The target is a phosphotyrosine protein phosphatase I domain-containing protein from unclassified Bdellovibrionales.

Target sequence: MKGILFLCVENHARSQMAEGLARHFLGHQNDIYSAGSKPAKRVHPMATAVMAEIGIDISGQYPKSIDTIDLSKIQLIVTLCADEECPKIPSKIRHERWAISDPSYNAKEQTNEQIRKFRKIRDSLRQLVLNLRAADQVW

Starting binder sequence: PPPRFKGPEDAEPEARRLSDLVHEIEQAKNRRELLRAAGKVKRELPYFTPKGRELLLEIAIPIIRIRMRKFAREERARQ

Predicted structure:
Amino acid sequence: MKGILFLCVENHARSQMAEGLARHFLGHQNDIYSAGSKPAKRVHPMATAVMAEIGIDISGQYPKSIDTIDLSKIQLIVTLCADEECPKIPSKIRHERWAISDPSYNAKEQTNEQIRKFRKIRDSLRQLVLNLRAADQVW
Amino acid sequence: PPPRFKGPEDAEPEARRLSDLVHEIEQAKNRRELLRAAGKVKRELPYFTPKGRELLLEIAIPIIRIRMRKFAREERARQ
């Protein structure tokens, strides 16, 4: 069973949604982790809400430091950083970069607009996770 | 008593309170705790701005719904 780690800076939005999606679609054949280099105090409530809209409960997930992850169990690292500097990762582990904007950036946005950004990013991540499942059949 | 949010100058504390109420829903360990957290949302709604009420419900209701179903399933499995 292959270990997959989703990694961003704060581990409160993008990587939490990616973890939830991957547990849902890949979790029967893979061990799914997420972490951050500067983890937040809690998962962003809009991430929890938009995942709940599609029937995926991430309420039990939490931000955690990459230092808590046993990298020897990880065969794929997916980084989600777009504009920020990604955490440094070991070159020997297979790496994919899914450059996804932080939907919680710019707190001055109207709330309706911010939740729409969370929905769009959720849907993009869902497609990327499903693509990963399809690639696993030839991997 | 919960603070009353009146206008744009209260945007950050209103968002903070919304987030804390949602967090209590997420931390509920059973149906009784979930209903208590949901009841707190209902009791505090009048103290939010109209936009804040709309957002609070938009965020909280899907989470309450999926977690209520989860706890109901878990209770049936114990019987």

All structures here are computed rather than measured, so read every effect on binding as a prediction.

## R67P

The first variant puts proline in place of R67, in the binder's third helix. The model cannot place the starting design reliably on the target, so R67 has no contacts to describe. Predicted binding is reduced, and the start remains the best design so far. The variant has no settled pose either. Proline lacks a backbone NH and may disturb the helix.

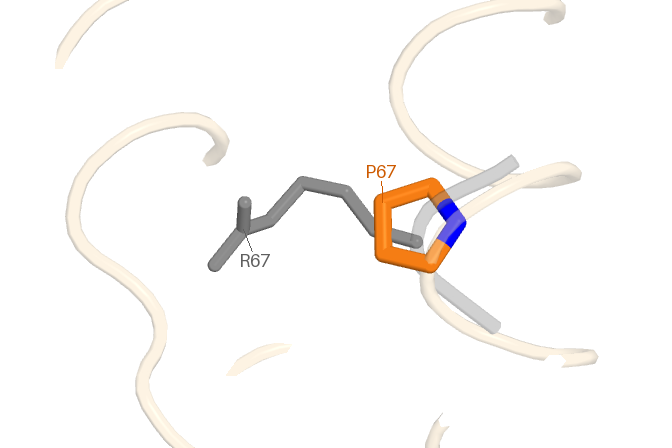
R67P, with the old binder laid onto the new pose; close-ups show the old side chain in gray, the new in orange and target residues in blue, though none is near enough here. The close-ups each come from a single predicted structure, whose polar contacts are dashed; only those that persist from model to model count as bonds in the text.

## K70E

K70E reverses a charge further along the third helix, at a residue with no assignable partner. The mutation is computed to be unfavorable and is dropped. The binder's placement stays uncertain, so no contact explains the result.

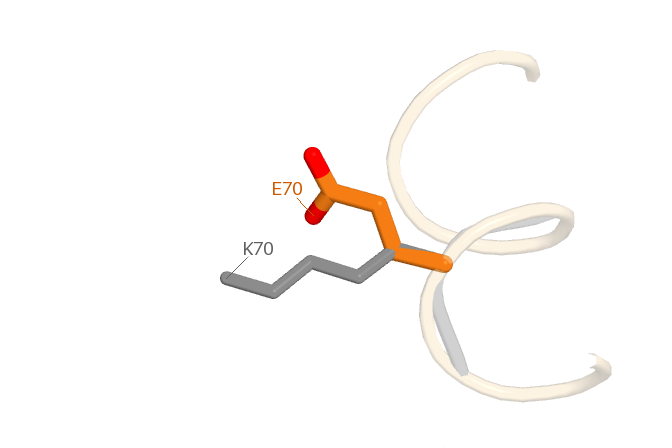
K70E, with the old binder laid onto the new pose and no target residue in range.

## K6D

In the binder's N-terminal loop, K6D exchanges a positive side chain, also without defined contacts, for a short negative one. By the model, this variant is far more likely to bind, and it becomes the best design so far.

A well-defined pose now appears. D6 lies near the target's E10, a like charge, which does not explain the gain. One possibility is that removing lysine eases the loop's approach to a surface carrying target K41 and R42.

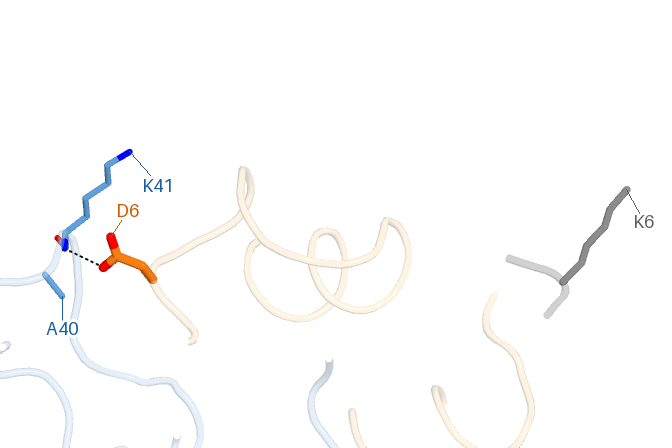
K6D near target A40 and K41, with the old binder laid onto the new pose.

## E12Y

Binder E12, a loop residue that only grazes target K108, becomes tyrosine. This is predicted to destabilize the complex greatly, so E12 stays. The variant has no reliable pose. So light a contact hardly accounts for this, although the acid may complement the nearby lysine or help shape the loop.

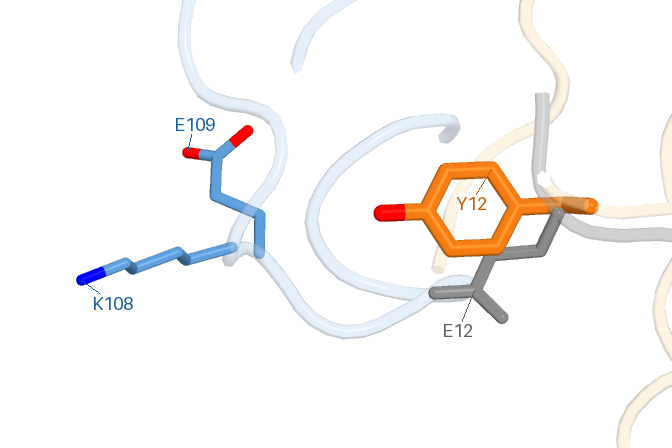
E12Y beside target K108 and E109.

## R67Q

Binder R67 now forms a salt bridge with target D57, and both hydrogen-bonds to and rests against target S59. With the mutation R67Q, predicted binding is sharply reduced, and arginine is retained. The model can no longer settle on a pose. Glutamine can hydrogen-bond but is shorter and neutral, which suggests that the long positive side chain reaching D57 matters.

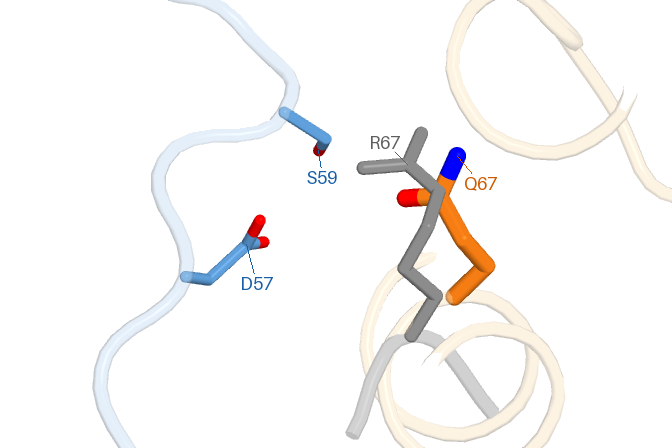
R67Q beside target D57 and S59.

## E58D

E58D shortens an acid in the third helix that lies against target I115 and forms a salt bridge with target R119. The mutation is computed to be strongly unfavorable and is not kept. The defined pose disappears even though the charge is the same. Glutamate's extra methylene probably supplies both the reach to R119 and the packing on I115, and aspartate is also less suited to a helix.

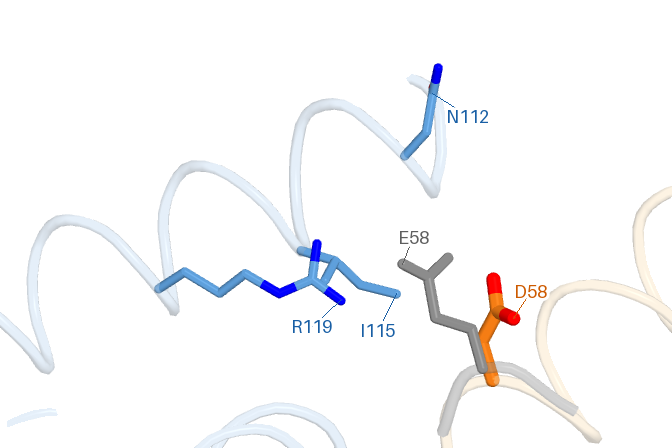
E58D with target N112, I115 and R119.

## F5Y

F5Y adds a hydroxyl to a binder loop residue that rests on target H44 and P45 and makes a backbone hydrogen bond to target H12. Predicted binding is essentially unchanged, and F5 stays.

Y5 holds no consistent contact. Binder P2 also leaves target Y105, binder R4 loses its salt bridge with target E10, and binder S19 loses a hydrogen bond to target R42. That so much can change at no clear cost suggests this arrangement of the loop contributes little.

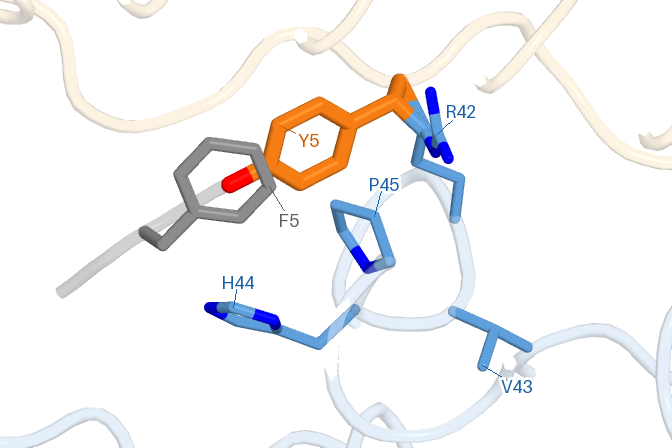
F5Y near target R42, V43, H44 and P45, with the old binder laid onto the new pose.

## L55F

Binder L55, in the third helix, nestles against target M46, Q110 and T111, and this variant makes it phenylalanine. The model finds the variant much less likely to bind, so leucine remains. F55 still meets M46 and T111 but no longer Q110. The site seems to suit a branched aliphatic side chain better than a larger, rigid ring.

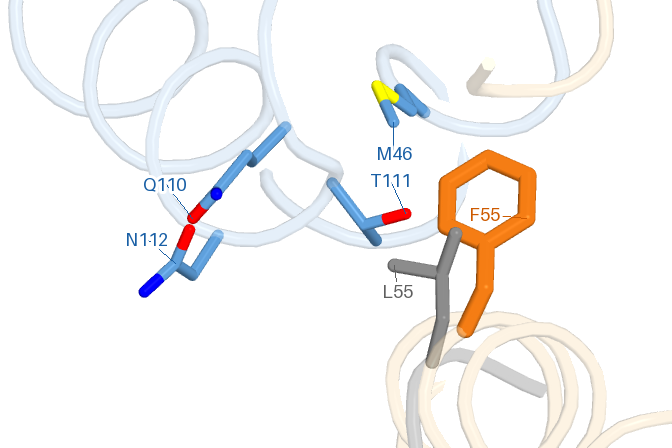
L55F among target M46, Q110, T111 and N112.

## H23W

H23W enlarges a ring in the binder's first helix that lies against target R42. It is predicted to stabilize the complex substantially, and the best design so far now carries both K6D and H23W.

W23 also rests on R42, and binder P3 and F5 join it around that arginine. Meanwhile the contact of binder P2 with target Y105 is lost, as are the salt bridges from binder R4 to target E10 and from binder E9 to target K41. Tryptophan's broad, electron-rich face suits an arginine, so better packing, perhaps with a cation–π interaction, plausibly outweighs those losses.

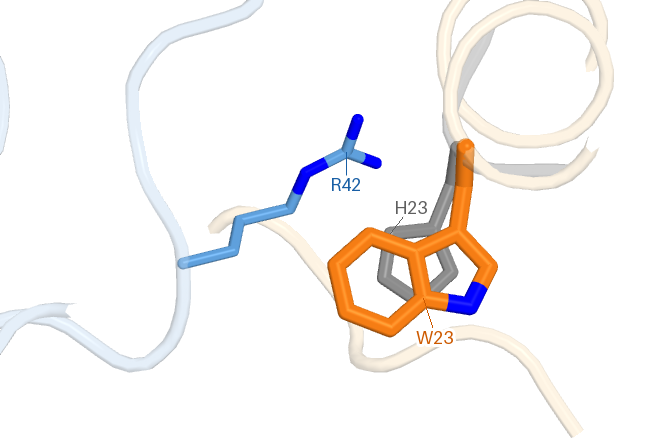
H23W beside target R42.

## S19D

Binder S19, in the first helix, makes a backbone hydrogen bond to target R42 and also hydrogen-bonds to target Q110. Changing it to aspartate leaves predicted binding about the same, and the mutation is not adopted. D19 preserves both bonds, while binder P3 slips off R42. Another small polar residue can apparently do serine's job.

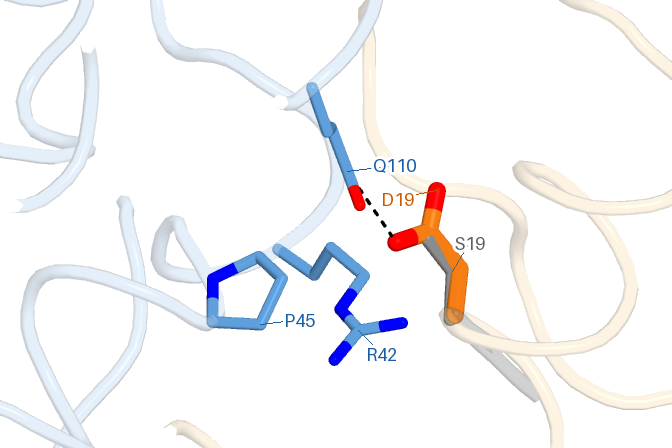
S19D with target R42, P45 and Q110.

## I66E

I66E places an acid in the third helix where isoleucine covers target A52, G55, I56 and D57. Predicted binding falls steeply, and I66 is kept. No dependable pose remains. The likely cost is replacing hydrophobic packing with a partly buried charge, here close to the target's own acidic D57.

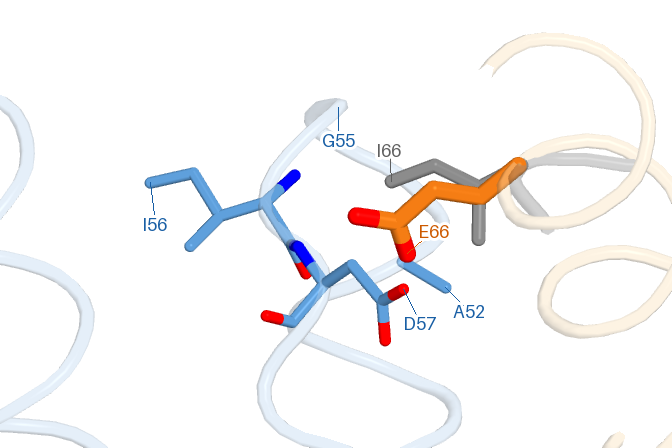
I66E near target A52, G55, I56 and D57, with the variant laid onto the earlier design's pose.

## L35E

L35, in the binder's second helix, has no lasting contact with the target and is changed to glutamate. The mutation is computed to be roughly neutral and is left out. E35 does not engage the target either, consistent with a position outside the interface.

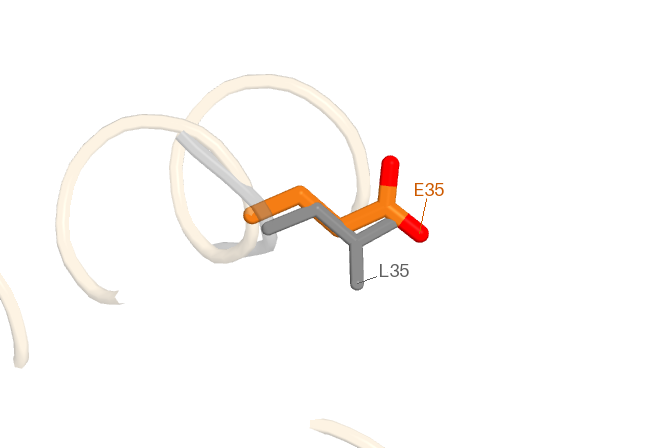
L35E, with no target residue close enough to draw.

## R65K

R65K swaps one positive side chain for another at a third-helix position without a persistent target partner. By the model, the variant is about as likely to bind, and R65 stays. K65 likewise finds no partner, so this conservative exchange probably leaves the binding face alone.

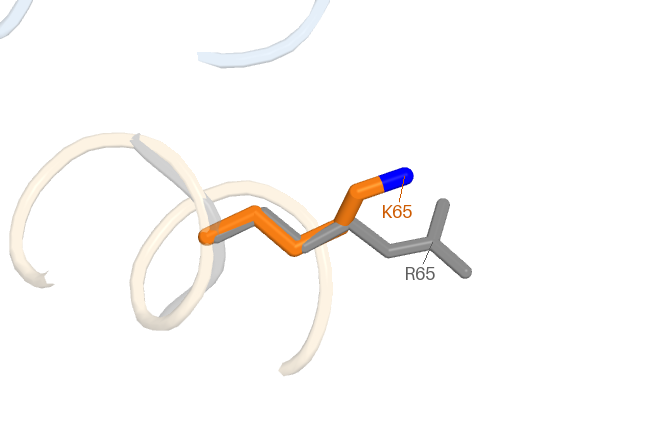
R65K, with no target residue in range.

## S19W

This variant puts tryptophan at binder S19, which hydrogen-bonds to target Q110 and, through the backbone, to target R42. It is predicted to destabilize the complex severely, and serine is retained.

W19 keeps the backbone bond and leans on target P45, but the bond to Q110 is gone and the binder shifts. Binder E9 regains its salt bridge with target K41, while binder P3 leaves R42. Since aspartate is tolerated here, the likely trouble is bulk, together with the lost polar contact.

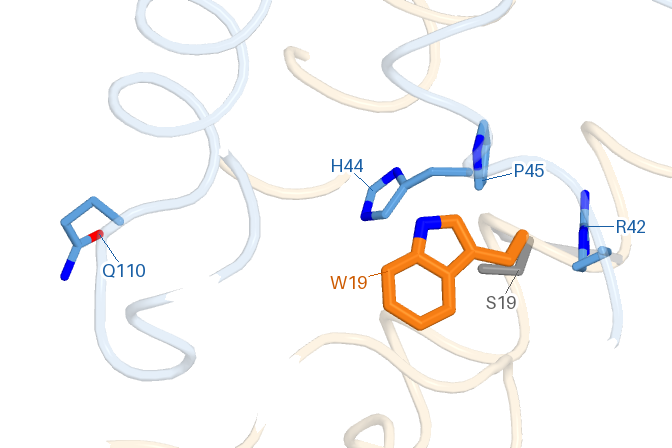
S19W with target R42, H44, P45 and Q110.

## D20P

Binder D20 sits within the first helix with no regular target contact, and here becomes proline. The mutation is computed to be very unfavorable and is discarded. P20 gains no partner, and binder P3 loses touch with target R42. Proline probably distorts the helix that presents S19 and W23 to the target.

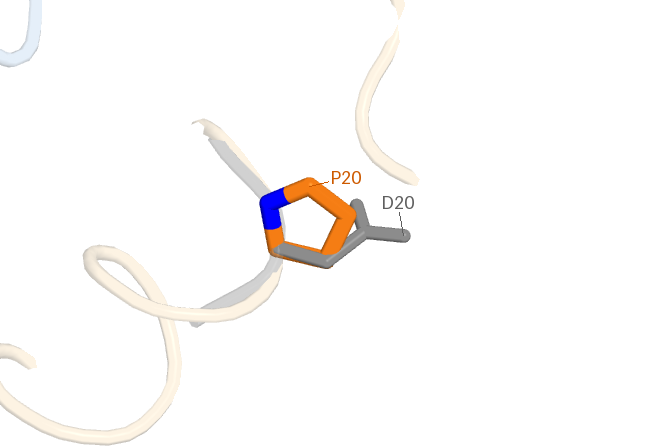
D20P, with no target residue near enough to show.

## E26D

E26D shortens a first-helix acid that forms a salt bridge with target R42, hydrogen-bonds to target T48, and lies against T48 and S59. Predicted binding is reduced, so E26 stays.

D26 touches and hydrogen-bonds to S59 but reaches neither R42 nor T48. Binder D20 picks up a salt bridge with R42 and binder D6 bonds to the backbone of target K41, while binder P3 leaves R42. The new contacts apparently cannot replace what glutamate's length provides.

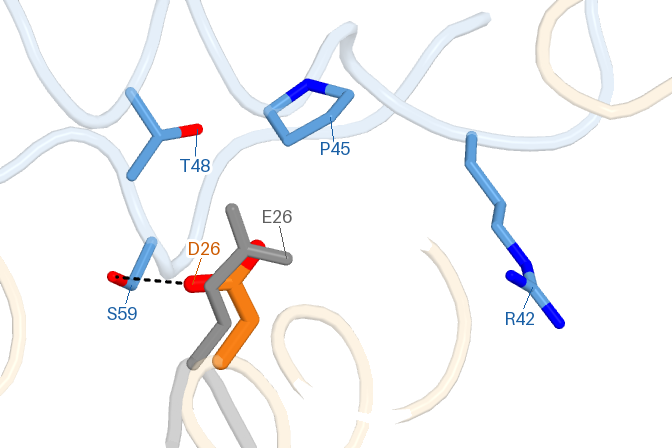
E26D with target R42, P45, T48 and S59.

## I66K

I66K brings a positive charge to the binder position that sits over target A52, G55, I56 and D57. The variant is far less likely to bind, by the model, and isoleucine remains. Again there is no trustworthy pose. With both charges faring badly, loss of hydrophobic packing is a better explanation than repulsion from D57 alone.

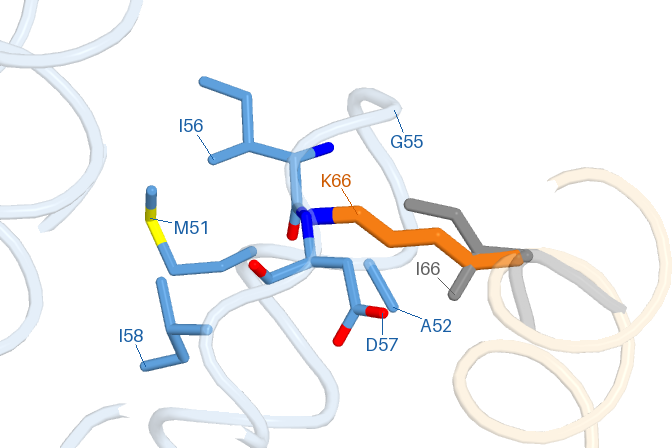
I66K near target M51, A52, G55, I56, D57 and I58, with the variant laid onto the earlier design's pose.

## E26N

E26N substitutes a short neutral amide for the binder glutamate that links target R42, T48 and S59. The mutation is predicted to destabilize the complex and is not carried forward.

N26 keeps only the packing on S59. Binder D6 gains contacts with target A40 and the K41 backbone, and binder D10 meets target K108, but binder P3 and F5 both leave R42. Aspartate and asparagine each lose R42 and T48, which points to reach as a requirement that charge alone cannot meet.

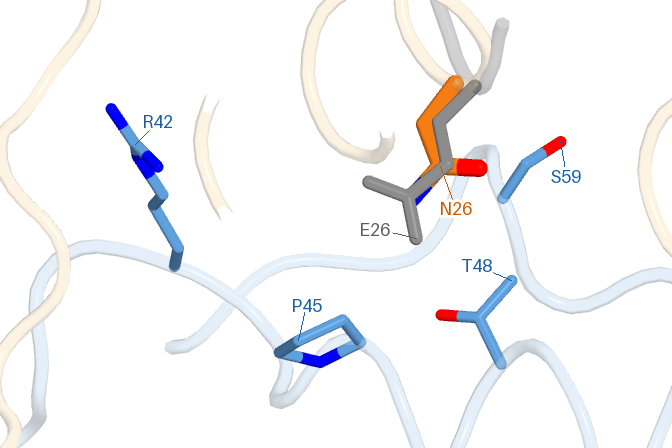
E26N with target R42, P45, T48 and S59.

## The final design and what the target wants

The best design overall is the start with K6D and H23W. It has a well-defined modeled interface and greatly improved predicted binding.

Final binder sequence: PPPRFDGPEDAEPEARRLSDLVWEIEQAKNRRELLRAAGKVKRELPYFTPKGRELLLEIAIPIIRIRMRKFAREERARQ

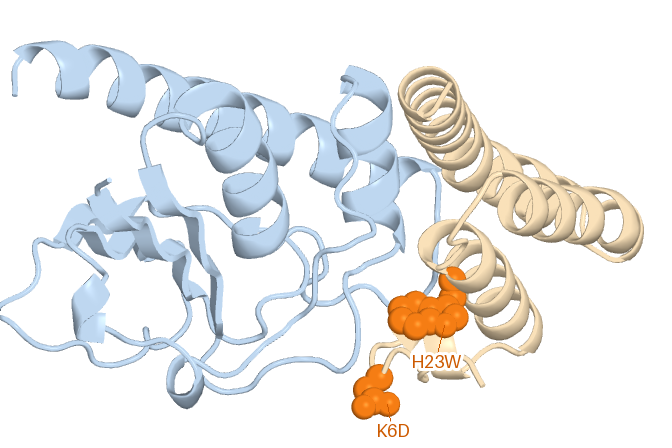
The whole final complex, with the target in pale blue, the binder in pale orange and the side chains that differ from the start as orange spheres.

The predictions favor a binder that surrounds target R42. That means tryptophan at binder position 23, with P3 and F5 alongside, and a full-length glutamate at 26 that also reaches target T48. Position 19 suits a small polar residue able to bond to target Q110. At position 6, which rests on target K41, aspartate is strongly preferred to lysine, and at 12 glutamate to tyrosine, though both reasons are uncertain.

Along the third helix, the predictions favor aliphatic packing: binder L55 on target M46, Q110 and T111, and binder I66 on target A52, G55, I56 and D57. Between them, binder I59, P62 and I63 cover the target helix from P45 to E53, but are untested. Long charged side chains flank this strip, with binder E58 pairing with target R119 and binder R67 with target D57.

The model argues against shortening these salt-bridging residues, charging position 66, putting large rings at 19 or 55, and introducing helical prolines at 20 or 67. The mutations tried at 35 and 65, which do not engage the target, make little predicted difference.